# Side-chain swaps in a minibinder against an NrtR winged helix domain

The site on this target, the NrtR DNA-binding winged helix domain-containing protein from Actinomycetes, posed a problem of mixed chemistry. Its helices placed nonpolar side chains next to charged ones, so a binder had to shield the former from water without stranding the latter. All structures and binding outcomes described here were computed, and none was measured.

Target sequence: MDELAFDHRTILTDALERARSLLEYTTLATAFCAATFTINDLQKVYEIVWGIPVDPRNFRRKVKNVSGFVEDTGHRRHSNGRPAILYRPGPAHAPHPAMLRTSNGL

Starting design, a three-helix minibinder of 66 residues: SIFMRVFFSIKGLGSIKNKEEFKREVKNLIREIEEILRTYNLSGLERYFFKEILSIFSYHYERLNQ

At the start, binder helix 1 lay against target Ala15, Leu16, Ala19, Ala31, Phe32, Val45, Ile48 and Val49. Helix 2 met target Leu4, His8 and Ile11, and helix 3 ran across the target from Ala31 and Leu28 past Arg18 and Asp14 to Ile11. Every swap below was made in the binder, and each design was built on and compared with the current lead, initially the starting design.

Design 1. With Lys19Pro, Phe49Asn and Phe57Tyr, predicted binding was greatly reduced, and no reliable complex was obtained. In helix 3, Phe49 had covered target Ala19, Leu22, Leu28 and Phe32, a nonpolar patch poorly suited to a small amide, while Phe57 had rested on target Ile11 and Ala15. Proline may also have disturbed helix 2, where Lys19 had met target Leu4.

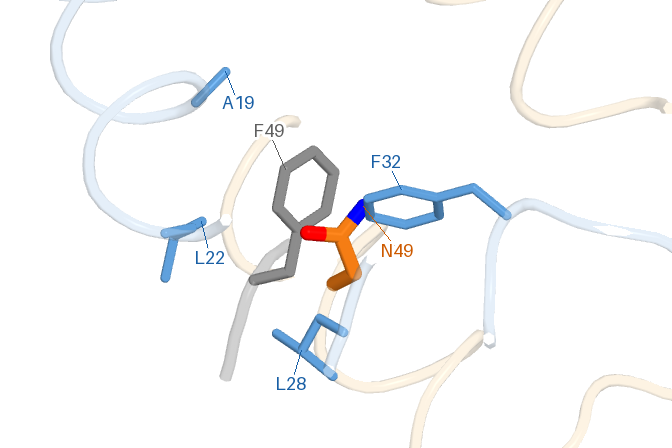
Phe49Asn with target Ala19, Leu22, Leu28 and Phe32; close-ups show the old side chain in gray, the new one in orange and target residues in blue. The close-ups each come from a single predicted structure, whose polar contacts are dashed; the text counts only contacts that most of the models share.

Design 2. Phe7Tyr, Ile10Arg and Ile56Leu together had a strongly negative predicted effect, leaving the binder's placement uncertain. Phe7 had nestled among target Leu16, Ala19, Ile48 and Val49, and Ile10 against target Ala15 and Leu16. Adding a hydroxyl and a charge to this face of helix 1 plausibly hindered its burial, although Ile56 in helix 3 changed too.

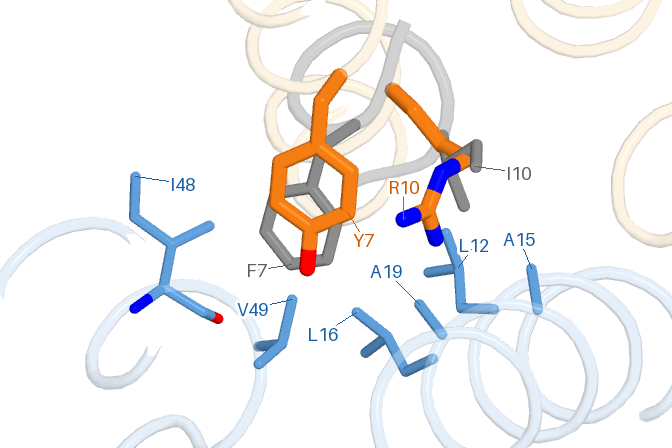
Phe7Tyr and Ile10Arg with target Leu12, Ala15, Leu16, Ala19, Ile48 and Val49.

Design 3. Leu45Phe alone was expected to hurt binding severely. Leu45, in helix 3, had fitted against target Thr26 and Leu28, whereas the phenylalanine lay against target His93 instead. The larger, rigid ring apparently could not use the same space, so staying hydrophobic was not enough.

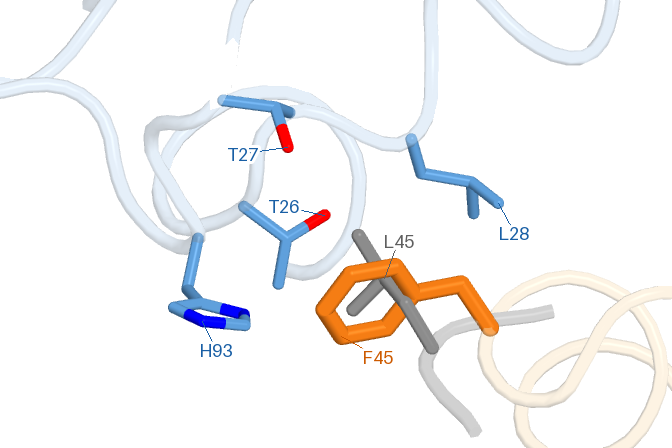
Leu45Phe with target Thr26, Thr27, Leu28 and His93.

Design 4. After Leu13Arg, predicted affinity was lower. Both the old and the new side chain in helix 1 only grazed target Leu12. Binder Lys11 gained contact with target Leu16, and binder Phe22 with target Leu12, so the contacts did not explain the decline.

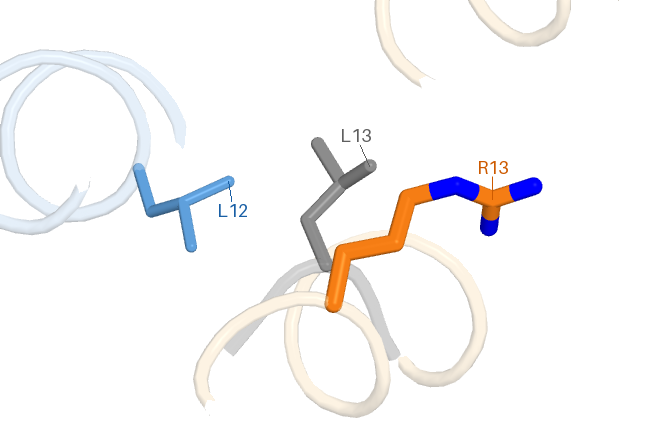
Leu13Arg with target Leu12.

Design 5. Phe22Tyr was inferior to the current lead by the score. Phe22, in helix 2, had touched target His8 and Ile11, but tyrosine kept only His8. Binder His60 lost its hydrogen bond to target Asp14, and binder Ile53 left target Arg18. The hydroxyl seemed to shift the interface at a cost that new contacts, including a salt bridge from binder Arg63 to target Asp7, did not repay.

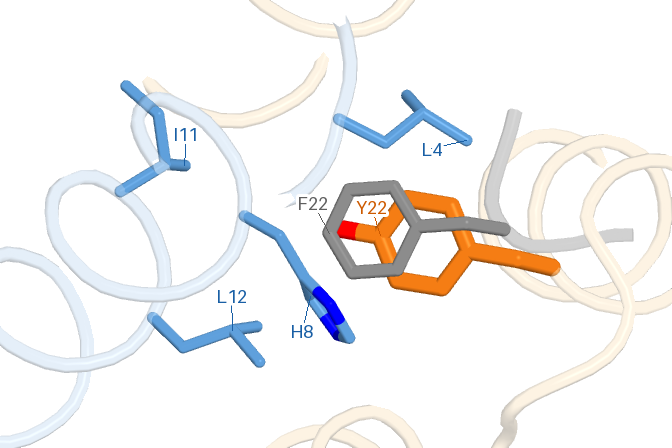
Phe22Tyr with target Leu4, His8, Ile11 and Leu12.

Design 6. Leu13Glu, Asn18Phe and Ile56Met gave much lower predicted affinity and no dependable binding geometry. Leu13 had been marginal to the interface, and Asn18, in a loop, had made no lasting contact. Only Ile56 had been well engaged, across target Asp14, Ala15 and Arg18, but effects of the other swaps on the binder's fold could not be excluded.

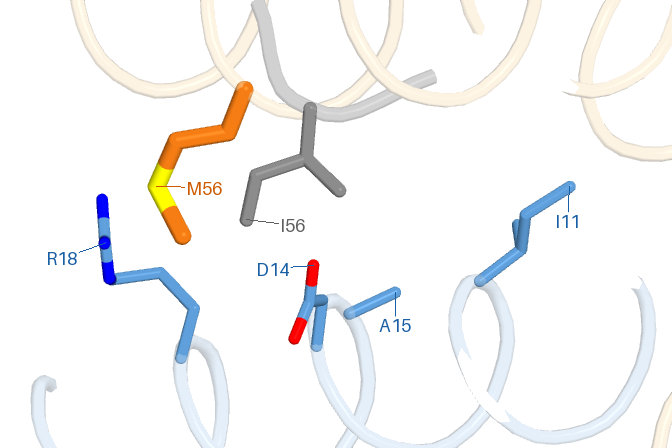
Ile56Met, overlaid on the current lead's pose, with target Ile11, Asp14, Ala15 and Arg18.

Design 7. The predicted effect of Phe8Tyr, Phe22Tyr and Ile56Leu was negative. Tyr8 in helix 1 preserved the contact with target Ile48, but Tyr22 merely brushed target His8 and Leu12. Leu56 held target Ala15 while losing Asp14 and Arg18, and binder Phe49 separated from target Phe32. Despite gains elsewhere, this suggested a looser fit, though Phe22Tyr had been unfavorable even alone.

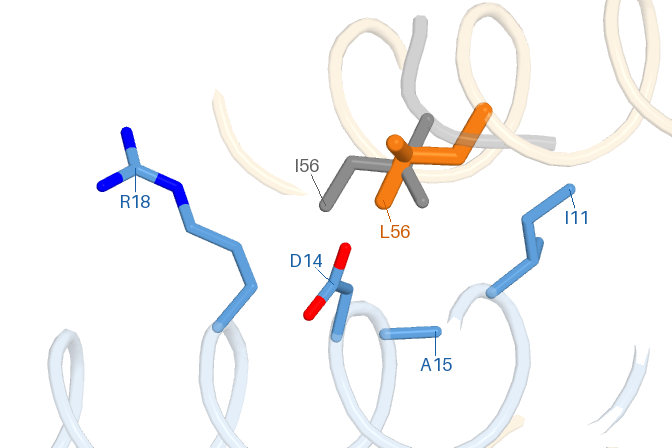
Ile56Leu with target Ile11, Asp14, Ala15 and Arg18.

Design 8. Met4His reduced predicted binding. The flexible methionine in helix 1 had reached target Phe32, Val45 and Ile48, whereas histidine made only faint contact with Ile48. The hydrogen bond from binder Ser1 to the backbone of target Phe32 also disappeared. A shorter, polar ring was probably a poor filler for this greasy recess.

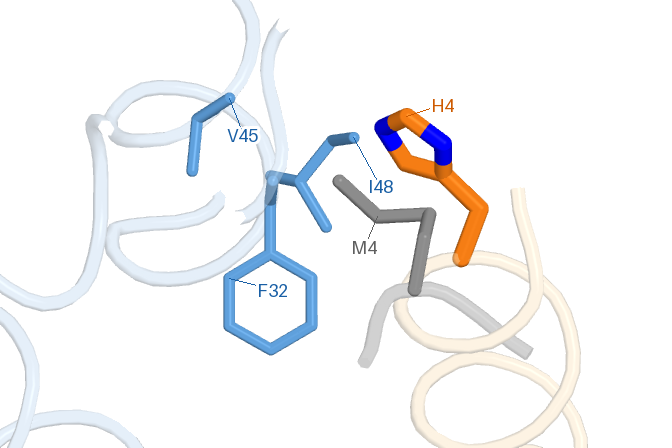
Met4His with target Phe32, Val45 and Ile48.

Design 9. With Lys19Arg, Tyr48Arg and Arg63Lys, predicted binding was improved, and this design became the current lead. Arg19 in helix 2 still met target Leu4, Arg48 in helix 3 still met target Leu22, and position 63 remained without a steady partner. Binder Glu52, already salt-bridged to target Arg18, now also packed against Arg18 and Leu22. That closer fit may have contributed, but no single swap could be credited.

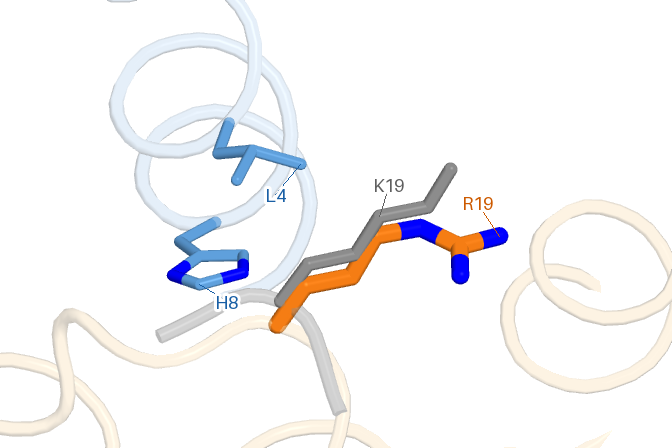
Lys19Arg with target Leu4 and His8.

Design 10. Leu45Pro, Ile56Glu and His60Val were expected to hurt substantially, and the complex could not be modelled with confidence. All lay in helix 3. Proline removed the leucine beside target Leu28, glutamate brought a negative charge near target Asp14, and valine could not reproduce the hydrogen bond from His60 to that aspartate. Any of these might have been responsible.

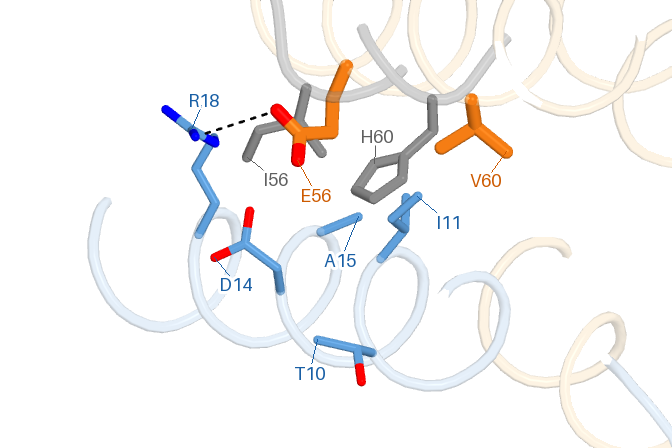
Ile56Glu and His60Val with target Thr10, Ile11, Asp14, Ala15 and Arg18.

Design 11. Phe3Pro gave higher predicted affinity and was carried forward into the current lead. Proline touched target Ala31 and Phe32 just as phenylalanine had, while binder Ile10 lost contact with target Ala15, so the contacts alone did not account for the gain. Proline often suits the first turn of a helix and may have steadied the start of helix 1.

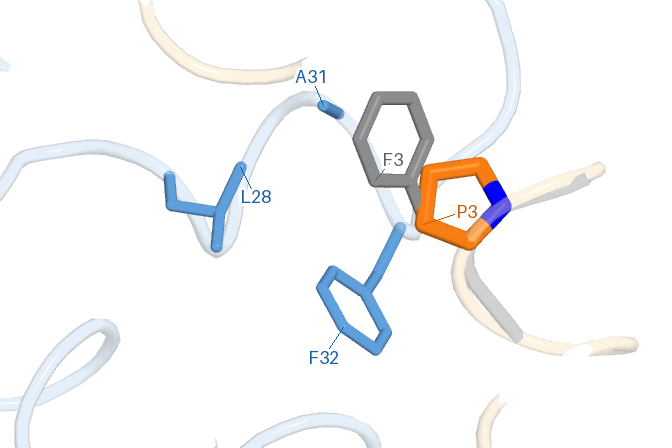
Phe3Pro with target Leu28, Ala31 and Phe32.

Design 12. Ser43Thr left predicted binding essentially unchanged and was not retained. Neither residue at this loop position made a persistent contact with the target, consistent with a conservative swap away from the interface.

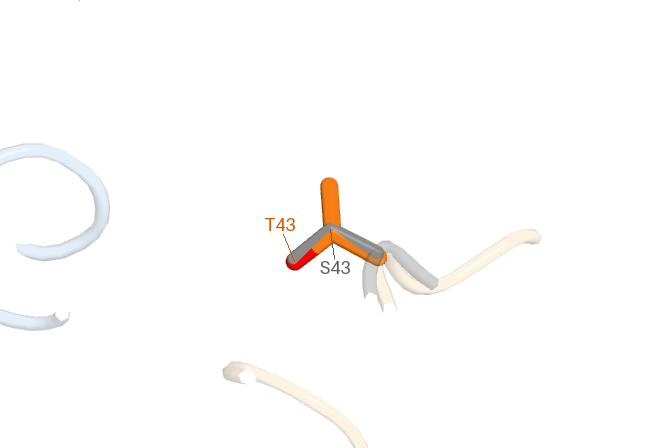
Ser43Thr, with no target residue near enough to be drawn.

Design 13. The combination of Phe22Met, Leu45Lys and Phe49Gln was far inferior by the score and yielded no trustworthy pose. In the current lead, Leu45 touched target Thr26, Thr27, Leu28 and His93, next to the patch covered by Phe49. Making both positions polar probably undermined this nonpolar cluster, while the ring of Phe22 was also withdrawn from target His8 and Ile11.

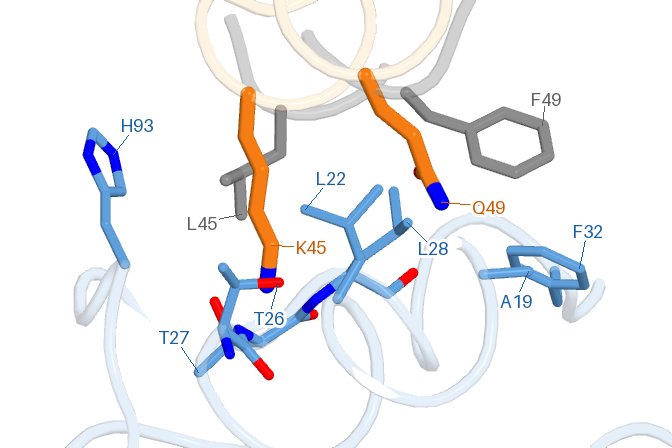
Phe49Gln and Leu45Lys, overlaid on the current lead's pose, with target Ala19, Leu22, Thr26, Thr27, Leu28, Phe32 and His93.

Design 14. For Ser1Glu, Lys17Glu and Ile56Met, the predicted effect was strongly negative. Met56 kept the partners of isoleucine, and loop position 17 stayed peripheral. At the N-terminus, Glu1 lay on target Cys33 and Ala34, without the hydrogen bond that serine had made to target Phe32. Binder Ile2 formed a backbone hydrogen bond with target Ala31, but binder Pro3 left target Ala31 and Phe32, and binder Phe7 left target Leu16. Displacement of helix 1 was thus a plausible cause.

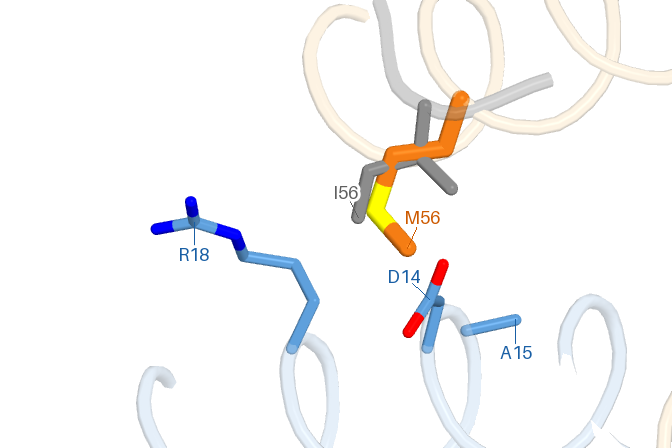
Ile56Met with target Asp14, Ala15 and Arg18.

Design 15. Tyr40His, Phe57Leu and Leu64Met had no appreciable predicted effect, and the current lead stood. Loop position 40 remained clear of the target. In helix 3, Met64 maintained the contact with target Ile11, while Leu57 lost target Ala15 and scarcely reached Ile11. Binder Ile10 and Ile53 both gained contact with Ala15, perhaps compensating for the missing ring.

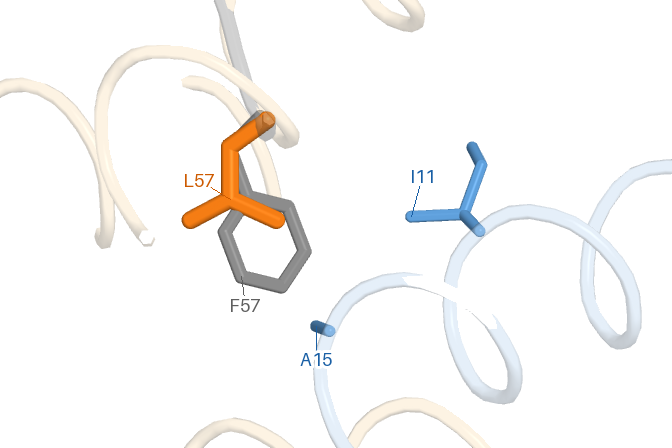
Phe57Leu with target Ile11 and Ala15.

Design 16. Phe7Leu, Phe22Ala and His60Met lowered predicted affinity sharply, and no credible complex emerged. Smaller side chains replaced the rings at position 7, beside target Leu16 and Val49, and position 22, beside target His8 and Ile11. Methionine also lacked the polar group with which His60 had bonded to target Asp14. Losses across all three helices may have added up.

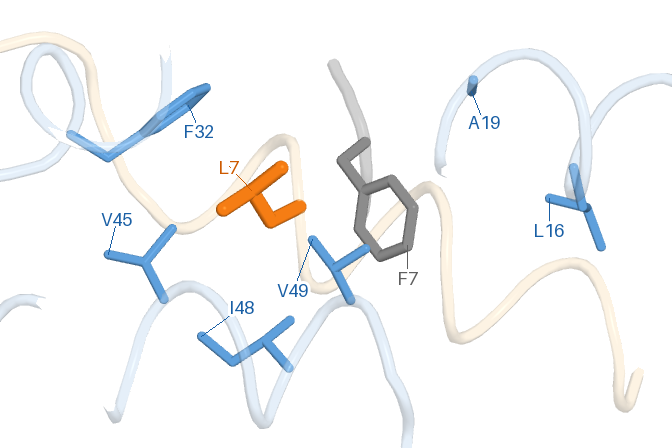
Phe7Leu with target Leu16, Ala19, Phe32, Val45, Ile48 and Val49.

Design 17. Ser1Leu, Phe49Leu and Leu64His were expected to hurt markedly, with the binding mode left unresolved. Leucine at position 49 was nonpolar but perhaps too small to span target Ala19, Leu22, Leu28 and Phe32. The other swaps removed the serine bonded to target Phe32 and put a polar ring where Leu64 had met target Ile11, so the cause remained ambiguous.

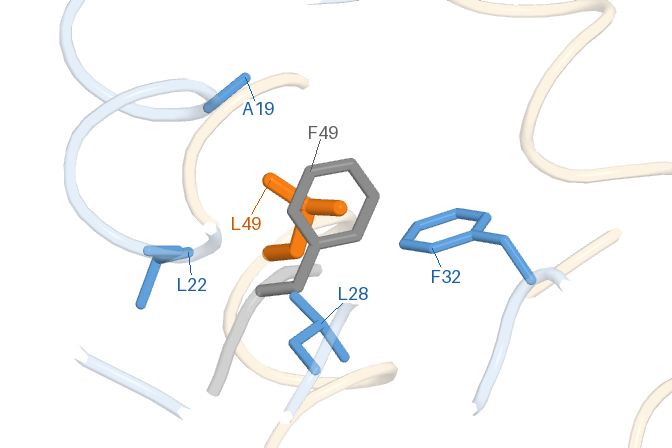
Phe49Leu with target Ala19, Leu22, Leu28 and Phe32.

Design 18. With Ile16Trp, Arg48Asn and Ile56Ala, predicted binding was heavily reduced and the binder found no well-defined position. The backbone of Ile16 had hydrogen-bonded to target His8, and a bulky tryptophan may have distorted that loop. The shorter Asn48 and Ala56 probably offered less cover to target Leu22 and to target Asp14, Ala15 and Arg18, respectively.

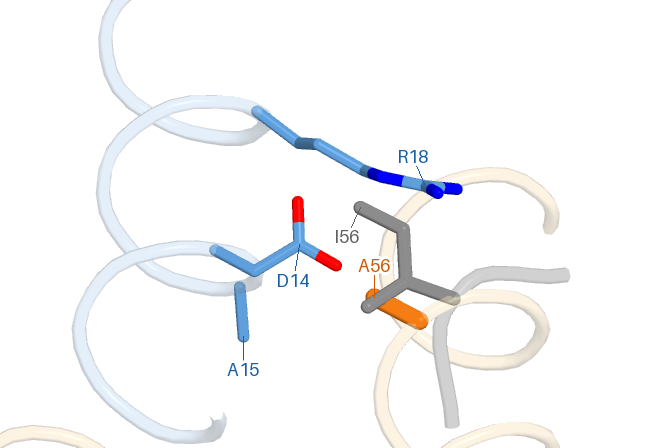
Ile56Ala with target Asp14, Ala15 and Arg18.

Design 11 was the best overall, combining Phe3Pro with Lys19Arg, Tyr48Arg and Arg63Lys. Its predicted binding was greatly improved over the starting design, and its interface was modelled with confidence.

Final sequence: SIPMRVFFSIKGLGSIKNREEFKREVKNLIREIEEILRTYNLSGLERRFFKEILSIFSYHYEKLNQ

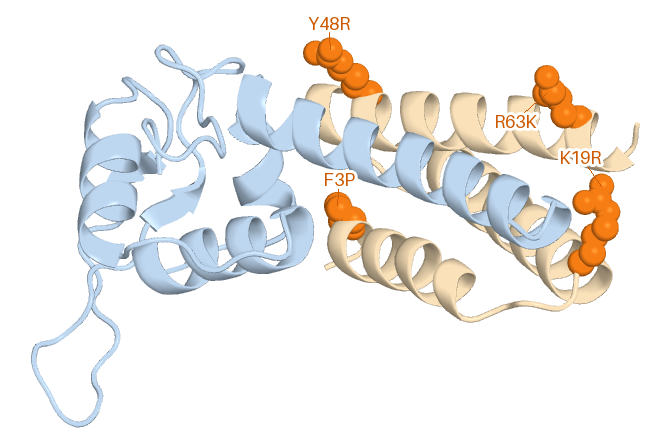
The whole final complex, with the target in pale blue, the binder in pale orange and side chains that differ from the start as orange spheres.

Overall, the predictions favored closely fitted nonpolar side chains over the target's hydrophobic surface. Single swaps supported a flexible methionine at binder position 4 against target Phe32, Val45 and Ile48, leucine at 45 against target Leu28, and phenylalanine without a hydroxyl at 22 against target His8 and Ile11. Binder Phe7, Phe49 and Ile56 also appeared to carry the interface. Every design that altered them fared worse, although each included other swaps.

The favored designs kept polar links from binder Ser1 to the backbone of target Phe32, from the backbone of binder Ile16 to target His8, from binder Glu52 to target Arg18, and from binder His60 to target Asp14. The predictions preferred proline to phenylalanine at binder position 3, and favored Arg19, Arg48 and Lys63 as a set. They tolerated threonine at 43 and, together, histidine at 40, leucine at 57 and methionine at 64. They argued against polar or charged groups on the nonpolar patches, extra bulk at 45, arginine at 13 and, less directly, smaller side chains at 7, 22 and 49 or prolines at 19 and 45.